# Design review: a minibinder for a DUF309 domain-containing protein

The target is a DUF309 domain-containing protein from Ignavibacteria.

Target sequence: MFKQIEEGVKLFNEHDFFAAHDFFENLWMNAESSDRLFFQGMLQISVGGYHLLNQNYKGSLSQYKKGTEKLTNYLPDYKGIQLDILLQKIDNIIQDLEIYFSQGKIEITSNKIPKIEKI

Starting binder: MAKKKKKDIDDLTEEELKEHKKDVLELEEFSIKQYKIEIKKTKKLLKILKSSGGDNEELIKVLEKRLKKLKRRKKKRIKFYANEKQ

Backbone model:
């Protein structure tokens, strides 16, 4: 279970989000139906992180929302990782991005990007 | 069975499947765009290294191998994107 995603988790936690997205995209393209939304969700939060680091806040917000929505189907944990913690922390970033677009007062930083935690 | 929610890809309604297909195409467009950017960056660096007159043979070999890999991966994504649009 975790062995299947281990490299993608490592890349995500290193903030190598292009490589993480590419890893999860490959798993997604070959996934069984039960796992397809999980891998797409992991792929989308990786793209969300990529956009955040490149100050594309619109792209980041869009992908984080779409990815977390899909990952709620696999709560609280799946394939050896703690999704509940991950999604809670990404939701905090989503809230910051929404405040940014409504008010423009908040500085968006990448230091809130969570690490994916093993069980 | 209790771990996995009932919402896998086979459980999607017609409306959810339509939105899912839109998301898939969007992600493929992102990936193709990023490969194009990386290819362009690698080509620019190769041009600089080849014109510099320095001893860059080993780095040039590494980057040419990387460029070939990037082009191959981009082509695979374009084919996948085309199939998904049908």
């Amino acid at each position: 279970m975790f062995k299947q995603i281990e490299e993608g988790v490592k890349l995500f936690n290193e903030h190598d989000f292009f490589a993480a997205h590419d890893f999860f995209e490959n798993l997604w393209m070959n996934a069984e139906s039960s796992d397809r939304l999980f891998f797409q969700g992991m792929l989308q939060i990786s793209v969300g992180g990529y956009h955040l680091l490149n100050q594309n806040y619109k792209g980041s917000l869009s992908q984080y929302k779409k990815g977390t929505e899909k990952l709620t189907n696999y709560l609280p944990d799946y394939k050896g990782i703690q999704l509940d913690i991950l999604l809670q922390k990404i939701d905090n970033i989503i809230q910051d991005l929404e405040i940014y677009f409504s008010q423009g007062k908040i500085e968006i930083t990448s230091n809130k990007i969570p690490k994916i935690e093993k069980i | 069975m209790a771990k996995k929610k009932k919402k896998d890809i086979d459980d999607l309604t017609e409306e959810e499947l339509k939105e899912h297909k839109k998301d898939v195409l969007e992600l493929e467009e992102f990936s193709i765009k990023q490969y194009k950017i990386e290819i362009k960056k690698t080509k620019k660096l190769l041009k600089i290294l080849k014109s510099s007159g320095g001893d860059n043979e080993e780095l040039i070999k590494v980057l040419e191998k990387r460029l070939k890999k990037l082009k191959r991966r981009k082509k695979k994504r374009i084919k996948f994107y085309a199939n998904e649009k049908q």

Nothing was measured: all structures and effects on binding described here are a model's predictions.

Mutant 1. The starting binder served as the template, the best design so far. Its helix 1 phenylalanine 30, which lay against the target's His21, Val47, Tyr50 and His51, was changed to tyrosine. Predicted affinity fell, and the binder could not be placed reliably. This snug site may have had no room for a hydroxyl.

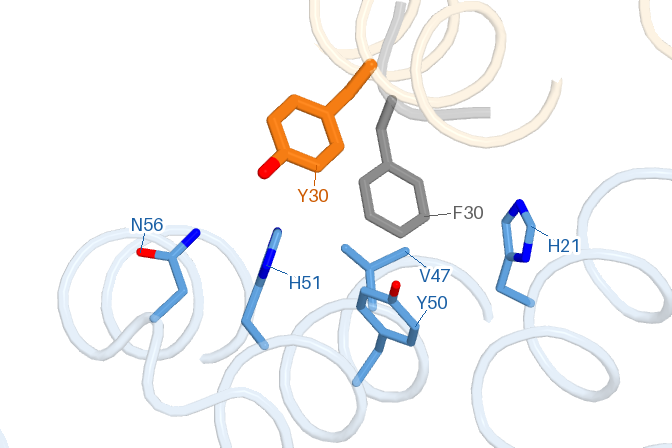
Phenylalanine 30 to tyrosine, overlaid on the template's pose near target His21, Val47, Tyr50 and His51, with the old side chain gray, the new orange and target residues blue. Throughout, dashed lines are the polar contacts of just the one model drawn; the description keeps to bonds found in a majority of the models.

Mutant 2. The edits were loop aspartate 8 to glutamate and, in helix 1, histidine 20 to phenylalanine, aspartate 23 to phenylalanine and glutamate 26 to leucine. Asp8 had touched target Ser33 and Ser34, His20 had hydrogen-bonded to target Gln40, and the helix acids had paired with target Lys66, Asp23 also with Lys70. Computed binding went down sharply, leaving no dependable pose. Replacing the lysines' partners with hydrophobic groups was a plausible, unisolated cause.

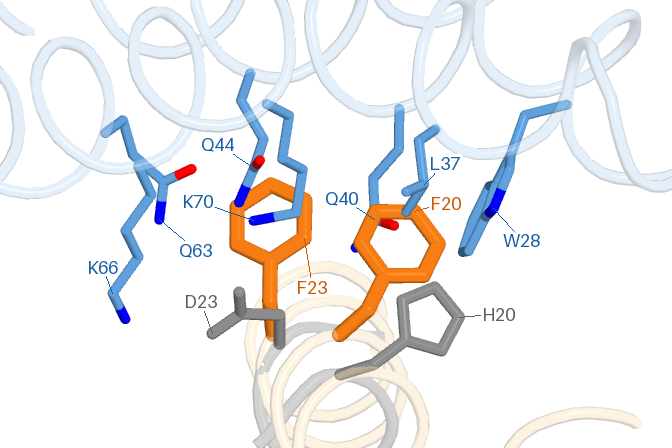
Histidine 20 and aspartate 23 to phenylalanine, overlaid on the template's pose near target Gln40, Lys66 and Lys70.

Mutant 3. Loop lysine 5, which grazed target Asn73, was changed to arginine. Predicted affinity held steady. Arginine kept both the charge and the marginal contact.

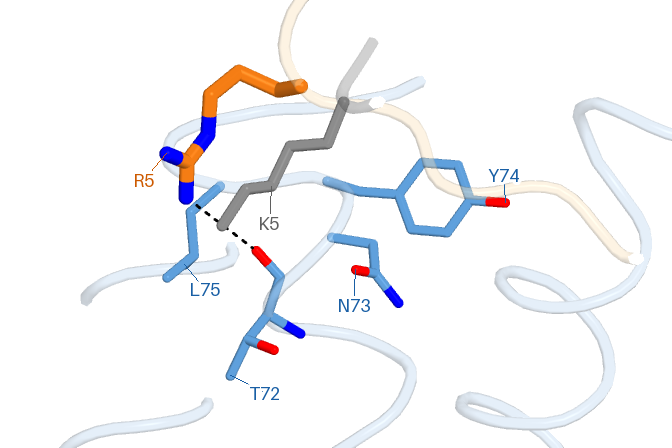
Lysine 5 to arginine near target Asn73.

Mutant 4. The loop took lysine 7 to glutamine and aspartate 10 to serine, replacing a contact with target Asn73 and a hydrogen bond to target Ser33, respectively. Computed binding was about the same. Ser10 made no lasting contact, but Gln7 hydrogen-bonded to target Asn73 and Tyr74, and binder Asp8 to Ser33, so gains may have offset losses.

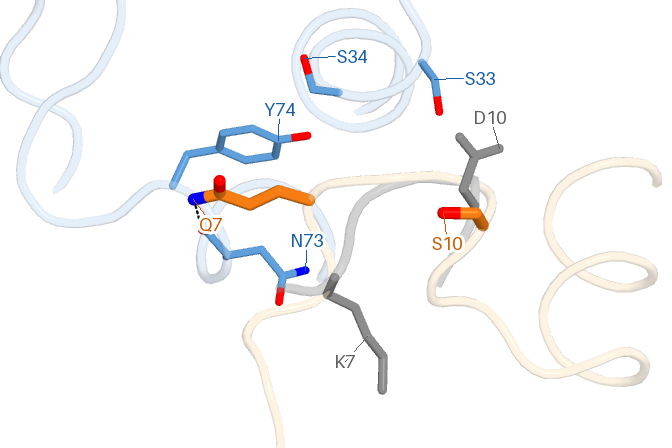
Lysine 7 to glutamine and aspartate 10 to serine near target Ser33, Asn73 and Tyr74.

Mutant 5. Isoleucine 9 to leucine was combined with aspartate 23 to serine. Ile9 had touched target Ser33 and Arg36, with a backbone hydrogen bond to Ser33; Asp23 had bridged target Lys66 and Lys70. Predicted affinity fell steeply, and the pose became uncertain. As in mutant 2, lost salt bridges were suspect, though leucine's different branching could also have mattered.

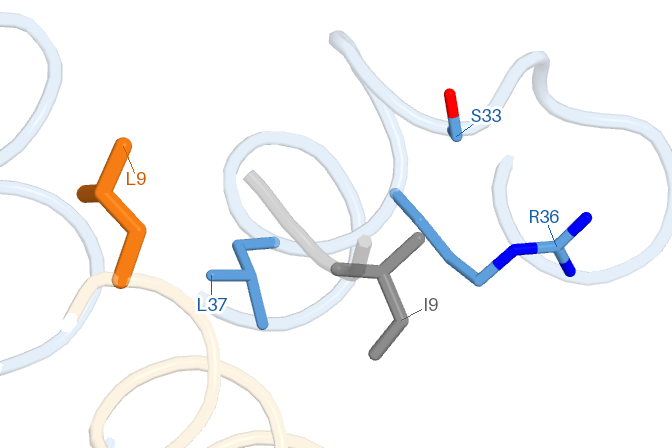
Isoleucine 9 to leucine, overlaid on the template's pose near target Ser33, Arg36 and Leu37.

Mutant 6. The edits were lysine 3 to arginine, at a loop position without stable contacts, and lysine 76 to glutamine, where helix 2 brushed target Asn26 and Met29. Computed binding barely moved. Arg3 stayed free and Gln76 only skimmed Met29, suggesting that both positions were peripheral.

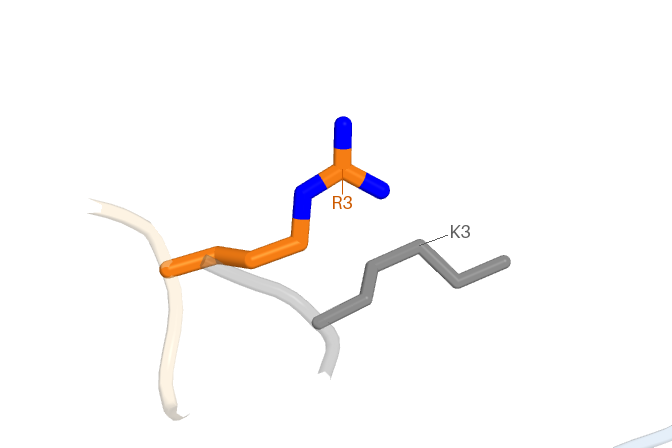
Lysine 3 to arginine, with the old binder overlaid on the new pose and no target residue nearby.

Mutant 7. This combined lysine 4 to glutamate, glutamate 26 to proline, serine 31 to methionine and phenylalanine 80 to serine. Lys4 had been free; on the target, Glu26 had paired with Lys66, Ser31 had hydrogen-bonded to Glu25, and Phe80 had covered Trp28 and Met29. Predicted affinity fell a long way, with no trustworthy pose. Proline may have distorted helix 1, but lost polar and aromatic contacts could equally have been responsible.

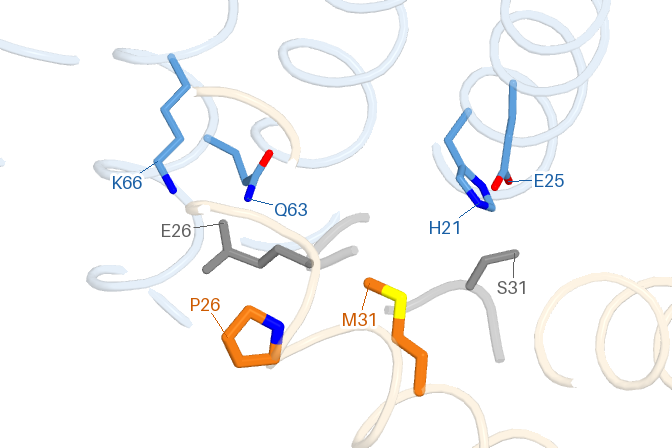
Serine 31 to methionine and glutamate 26 to proline, overlaid on the template's pose near target Glu25 and Lys66.

Mutant 8. Histidine 20, hydrogen-bonded to target Gln40, was changed to tyrosine. Predicted affinity rose, and this became the template. Tyr20 rested against target Trp28, Leu37 and Gln40 and hydrogen-bonded to Trp28. The longer side chain probably filled this partly hydrophobic site while reaching a polar partner.

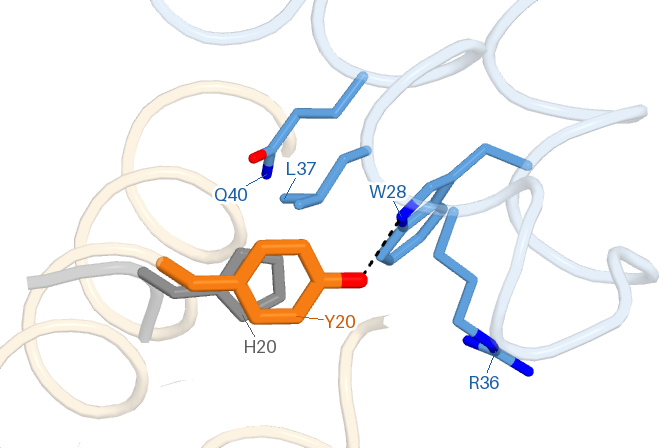
Histidine 20 to tyrosine near target Trp28, Leu37 and Gln40.

Mutant 9. Loop lysine 4, which had no consistent partner, was changed to leucine. Computed binding stayed level. Leu4 scarcely reached target Asn73, and binder Lys6 lost its contacts with target Asn73, Tyr74 and Tyr78, which apparently contributed little.

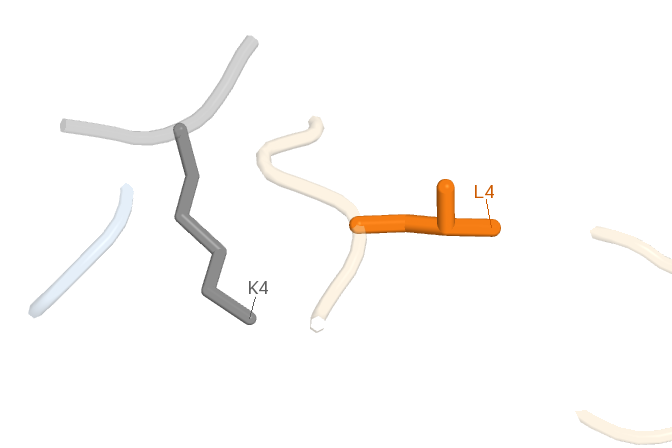
Lysine 4 to leucine, with the old binder overlaid on the new pose and no target residue nearby.

Mutant 10. Serine 31, which hydrogen-bonded from helix 1 to target Glu25, was changed to threonine. Predicted affinity was essentially unchanged. Thr31 kept that bond and added one to target His21, suggesting that either small hydroxyl side chain would serve.

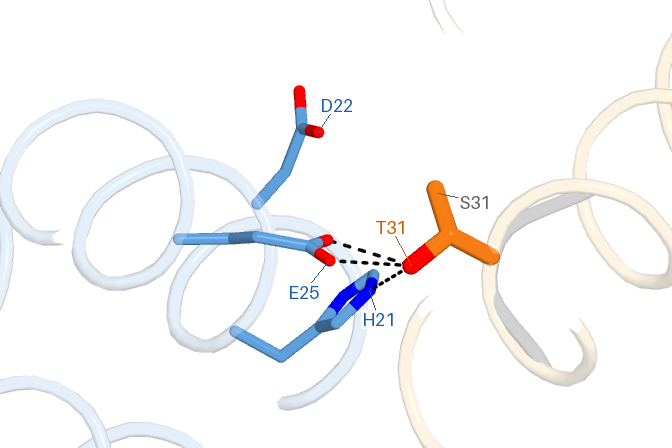
Serine 31 to threonine near target His21 and Glu25.

Mutant 11. Tyrosine 20, in contact with target Trp28, Leu37 and Gln40, was changed to phenylalanine. Computed binding went down. The ring still met Leu37 and Gln40 but lost both packing and hydrogen bonding with Trp28, pointing to the hydroxyl as important to tyrosine's advantage.

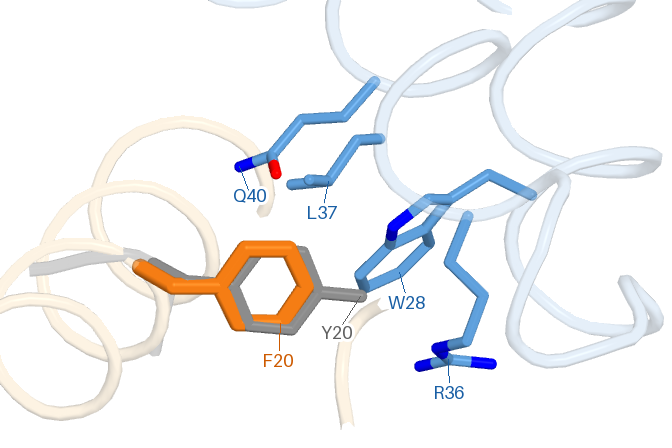
Tyrosine 20 to phenylalanine near target Trp28, Leu37 and Gln40.

Mutant 12. Loop lysine 6 was changed to valine. It had lain against target Tyr74 and Tyr78, its backbone hydrogen-bonded to Asn73. Predicted affinity remained similar. Valine lost that bond but still met both rings, so the charge seemed dispensable.

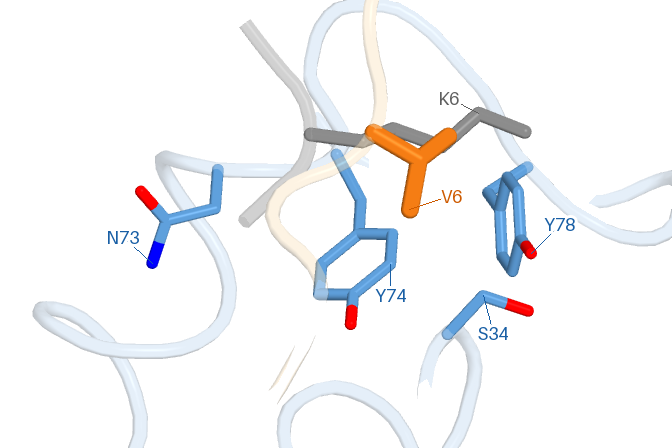
Lysine 6 to valine near target Asn73, Tyr74 and Tyr78.

Mutant 13. The same lysine 6, with the same contacts, was changed to asparagine. Computed binding showed no clear shift. Asn6 touched both target tyrosines and hydrogen-bonded to Tyr78, while binder Arg77 lost its salt bridge to target Asp22. Position 6 appeared to accept polar and nonpolar groups alike.

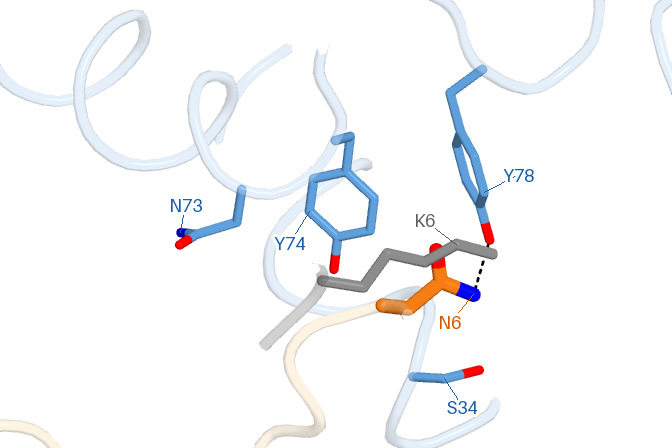
Lysine 6 to asparagine near target Tyr74 and Tyr78.

Mutant 14. Aspartate 8 to glutamine was paired with phenylalanine 80 to histidine. Asp8 had touched target Ser34 and hydrogen-bonded to Ser33; Phe80, in helix 2, had covered target Trp28 and Met29. Predicted affinity fell. His80 kept those neighbors, but Gln8 retained only Ser34, and binder Ile9 lost its backbone bond to Ser33. A loosened loop or the more polar ring could have explained the decline.

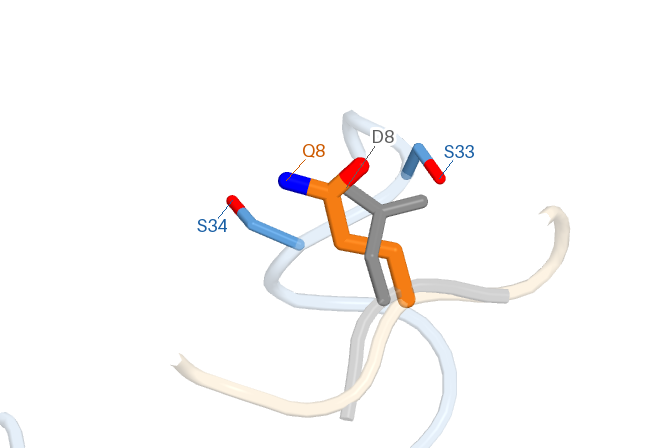
Aspartate 8 to glutamine near target Ser33 and Ser34.

Mutant 15. Tyrosine 20, spanning target Trp28, Leu37 and Gln40, was changed to leucine. Computed binding went down. Leu20 reached only Leu37, and binder Ile9 and Leu27 lost contacts too. As with phenylalanine, hydrophobicity alone seemed insufficient.

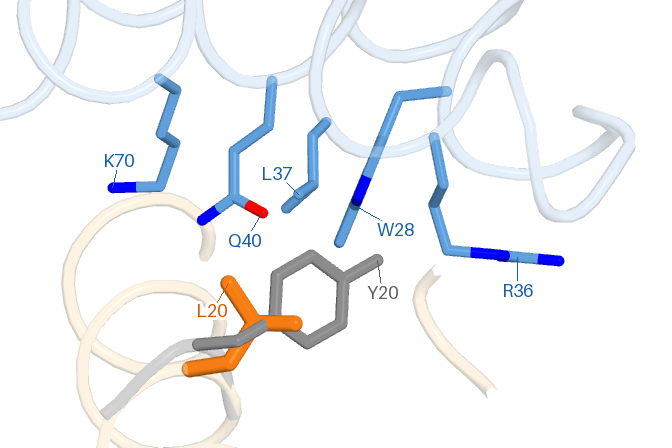
Tyrosine 20 to leucine near target Trp28, Leu37 and Gln40.

Mutant 16. Helix 2 took arginine 73 to isoleucine and arginine 77 to methionine. In this template Arg73 only brushed target Asp22, whereas Arg77 formed salt bridges with target Asp22 and Glu25. Predicted affinity was little changed. Ile73 had no steady partner, but Met77 met target Met29 and binder Tyr81 engaged target Glu25 and Trp28, perhaps compensating for the lost bridges.

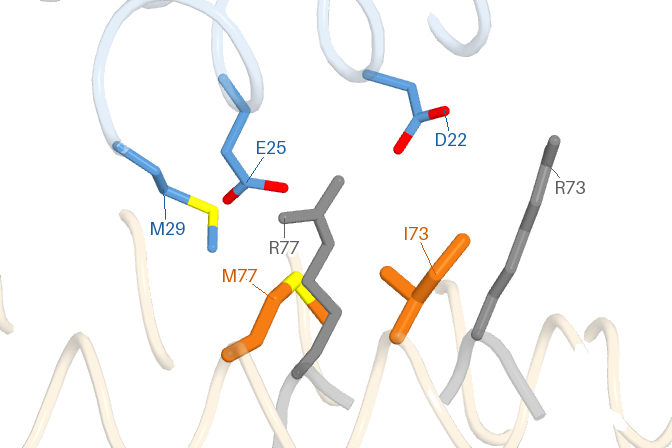
Arginine 73 to isoleucine and arginine 77 to methionine near target Asp22, Glu25 and Met29.

Mutant 17. Valine 24, which sat in helix 1 against target Trp28, was changed to threonine. Computed binding went up, making this the template. Thr24 kept that contact and hydrogen-bonded to target Gln40. A similar shape with an added hydroxyl probably suited this mixed surface, although binder Tyr20 no longer packed against Trp28.

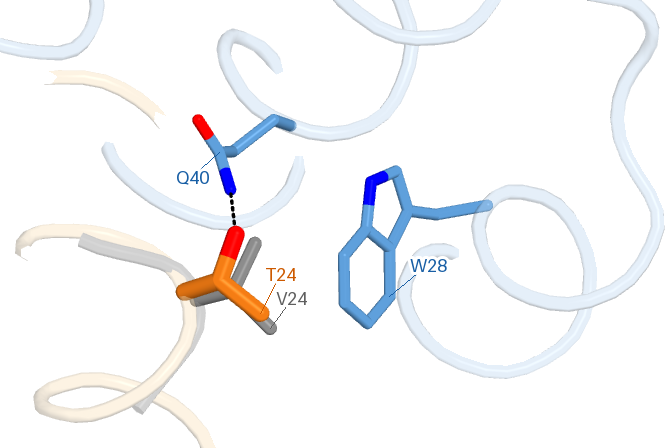
Valine 24 to threonine near target Trp28 and Gln40.

Mutant 18. The edits were lysine 7 to arginine, isoleucine 9 to valine, lysine 69 to tyrosine and arginine 77 to methionine. On the target, Lys7 had touched Leu37, Asn73 and Tyr74; Ile9, Ser33, Arg36 and Leu37; and Arg77, Asp22, Glu25 and Met29. Lys69 had been unengaged in helix 2. Predicted affinity rose, and all these edits entered the template. Arg7 made only glancing contacts, Val9 kept its predecessor's, Met77 lay against Glu25 and Met29, and Tyr69 hydrogen-bonded to Asp22. Tyr69 may have replaced arginine's hold on that acid, but no edit could be credited alone.

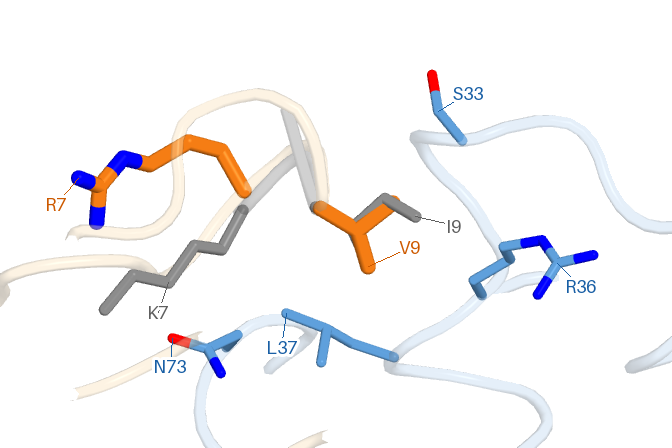
Lysine 7 to arginine and isoleucine 9 to valine near target Ser33, Arg36, Leu37 and Asn73.

Mutant 19. Lysine 4 to leucine was combined with glutamine 34 to alanine. Lys4 had grazed target Asn73; Gln34, in helix 1, had touched target Phe18 and hydrogen-bonded to Tyr50. Computed binding went up, and both edits were kept. Leu4 had no stable contact and Ala34 retained only Phe18, while binder Glu26 and Ser31 gained hydrogen bonds to target Gln63 and His21, respectively. Since Leu4 was neutral on an earlier template, alanine may have helped the helix settle, though it was never tried alone.

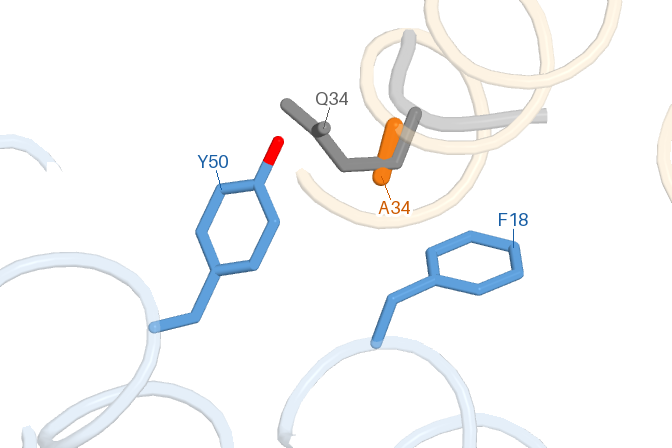
Glutamine 34 to alanine near target Phe18 and Tyr50.

Mutant 19 was the best design overall, with a confidently modelled interface and predicted affinity far above the starting binder's. It carried Leu4, Arg7, Val9, Tyr20, Thr24, Ala34, Tyr69 and Met77.

Final binder: MAKLKKRDVDDLTEEELKEYKKDTLELEEFSIKAYKIEIKKTKKLLKILKSSGGDNEELIKVLEKRLKYLKRRKKKMIKFYANEKQ

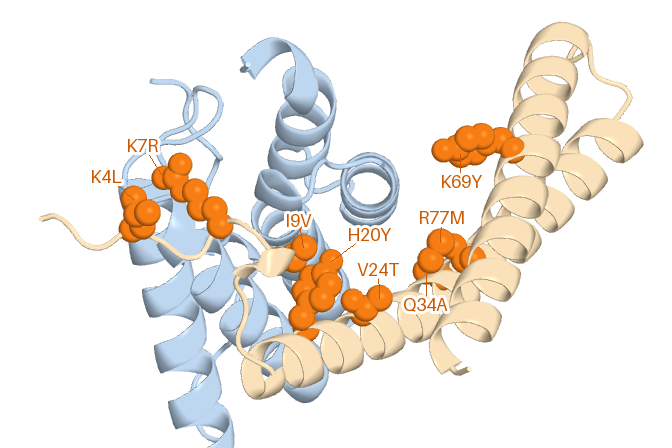
The final complex, with the target pale blue, the binder pale orange and side chains changed from the start as orange spheres.

The predictions favored a helix 1 combining hydrophobic packing with well-placed hydroxyls. Single edits gave the firmest evidence: tyrosine at binder position 20 and threonine at 24 for the target's Trp28, Leu37 and Gln40 patch, and phenylalanine at 30 against its His21, Val47, Tyr50 and His51. Serine or threonine suited position 31, facing target Glu25. Binder Leu27 and Tyr35 also lined the interface but were never varied.

Combined edits more tentatively supported acids at binder positions 23 and 26 for target Lys66 and Lys70, alanine at 34 beside target Phe18, tyrosine at 69 for target Asp22, and methionine at 77 and phenylalanine at 80 over target Met29. The loop appeared to need Asp8 and the backbone of residue 9 anchored at target Ser33, whereas positions 3 to 7 tolerated the edits tried. The predictions argued against phenylalanine or leucine at 20, tyrosine at 30 and, less directly, proline within helix 1 or removal of the acids facing the target's lysines.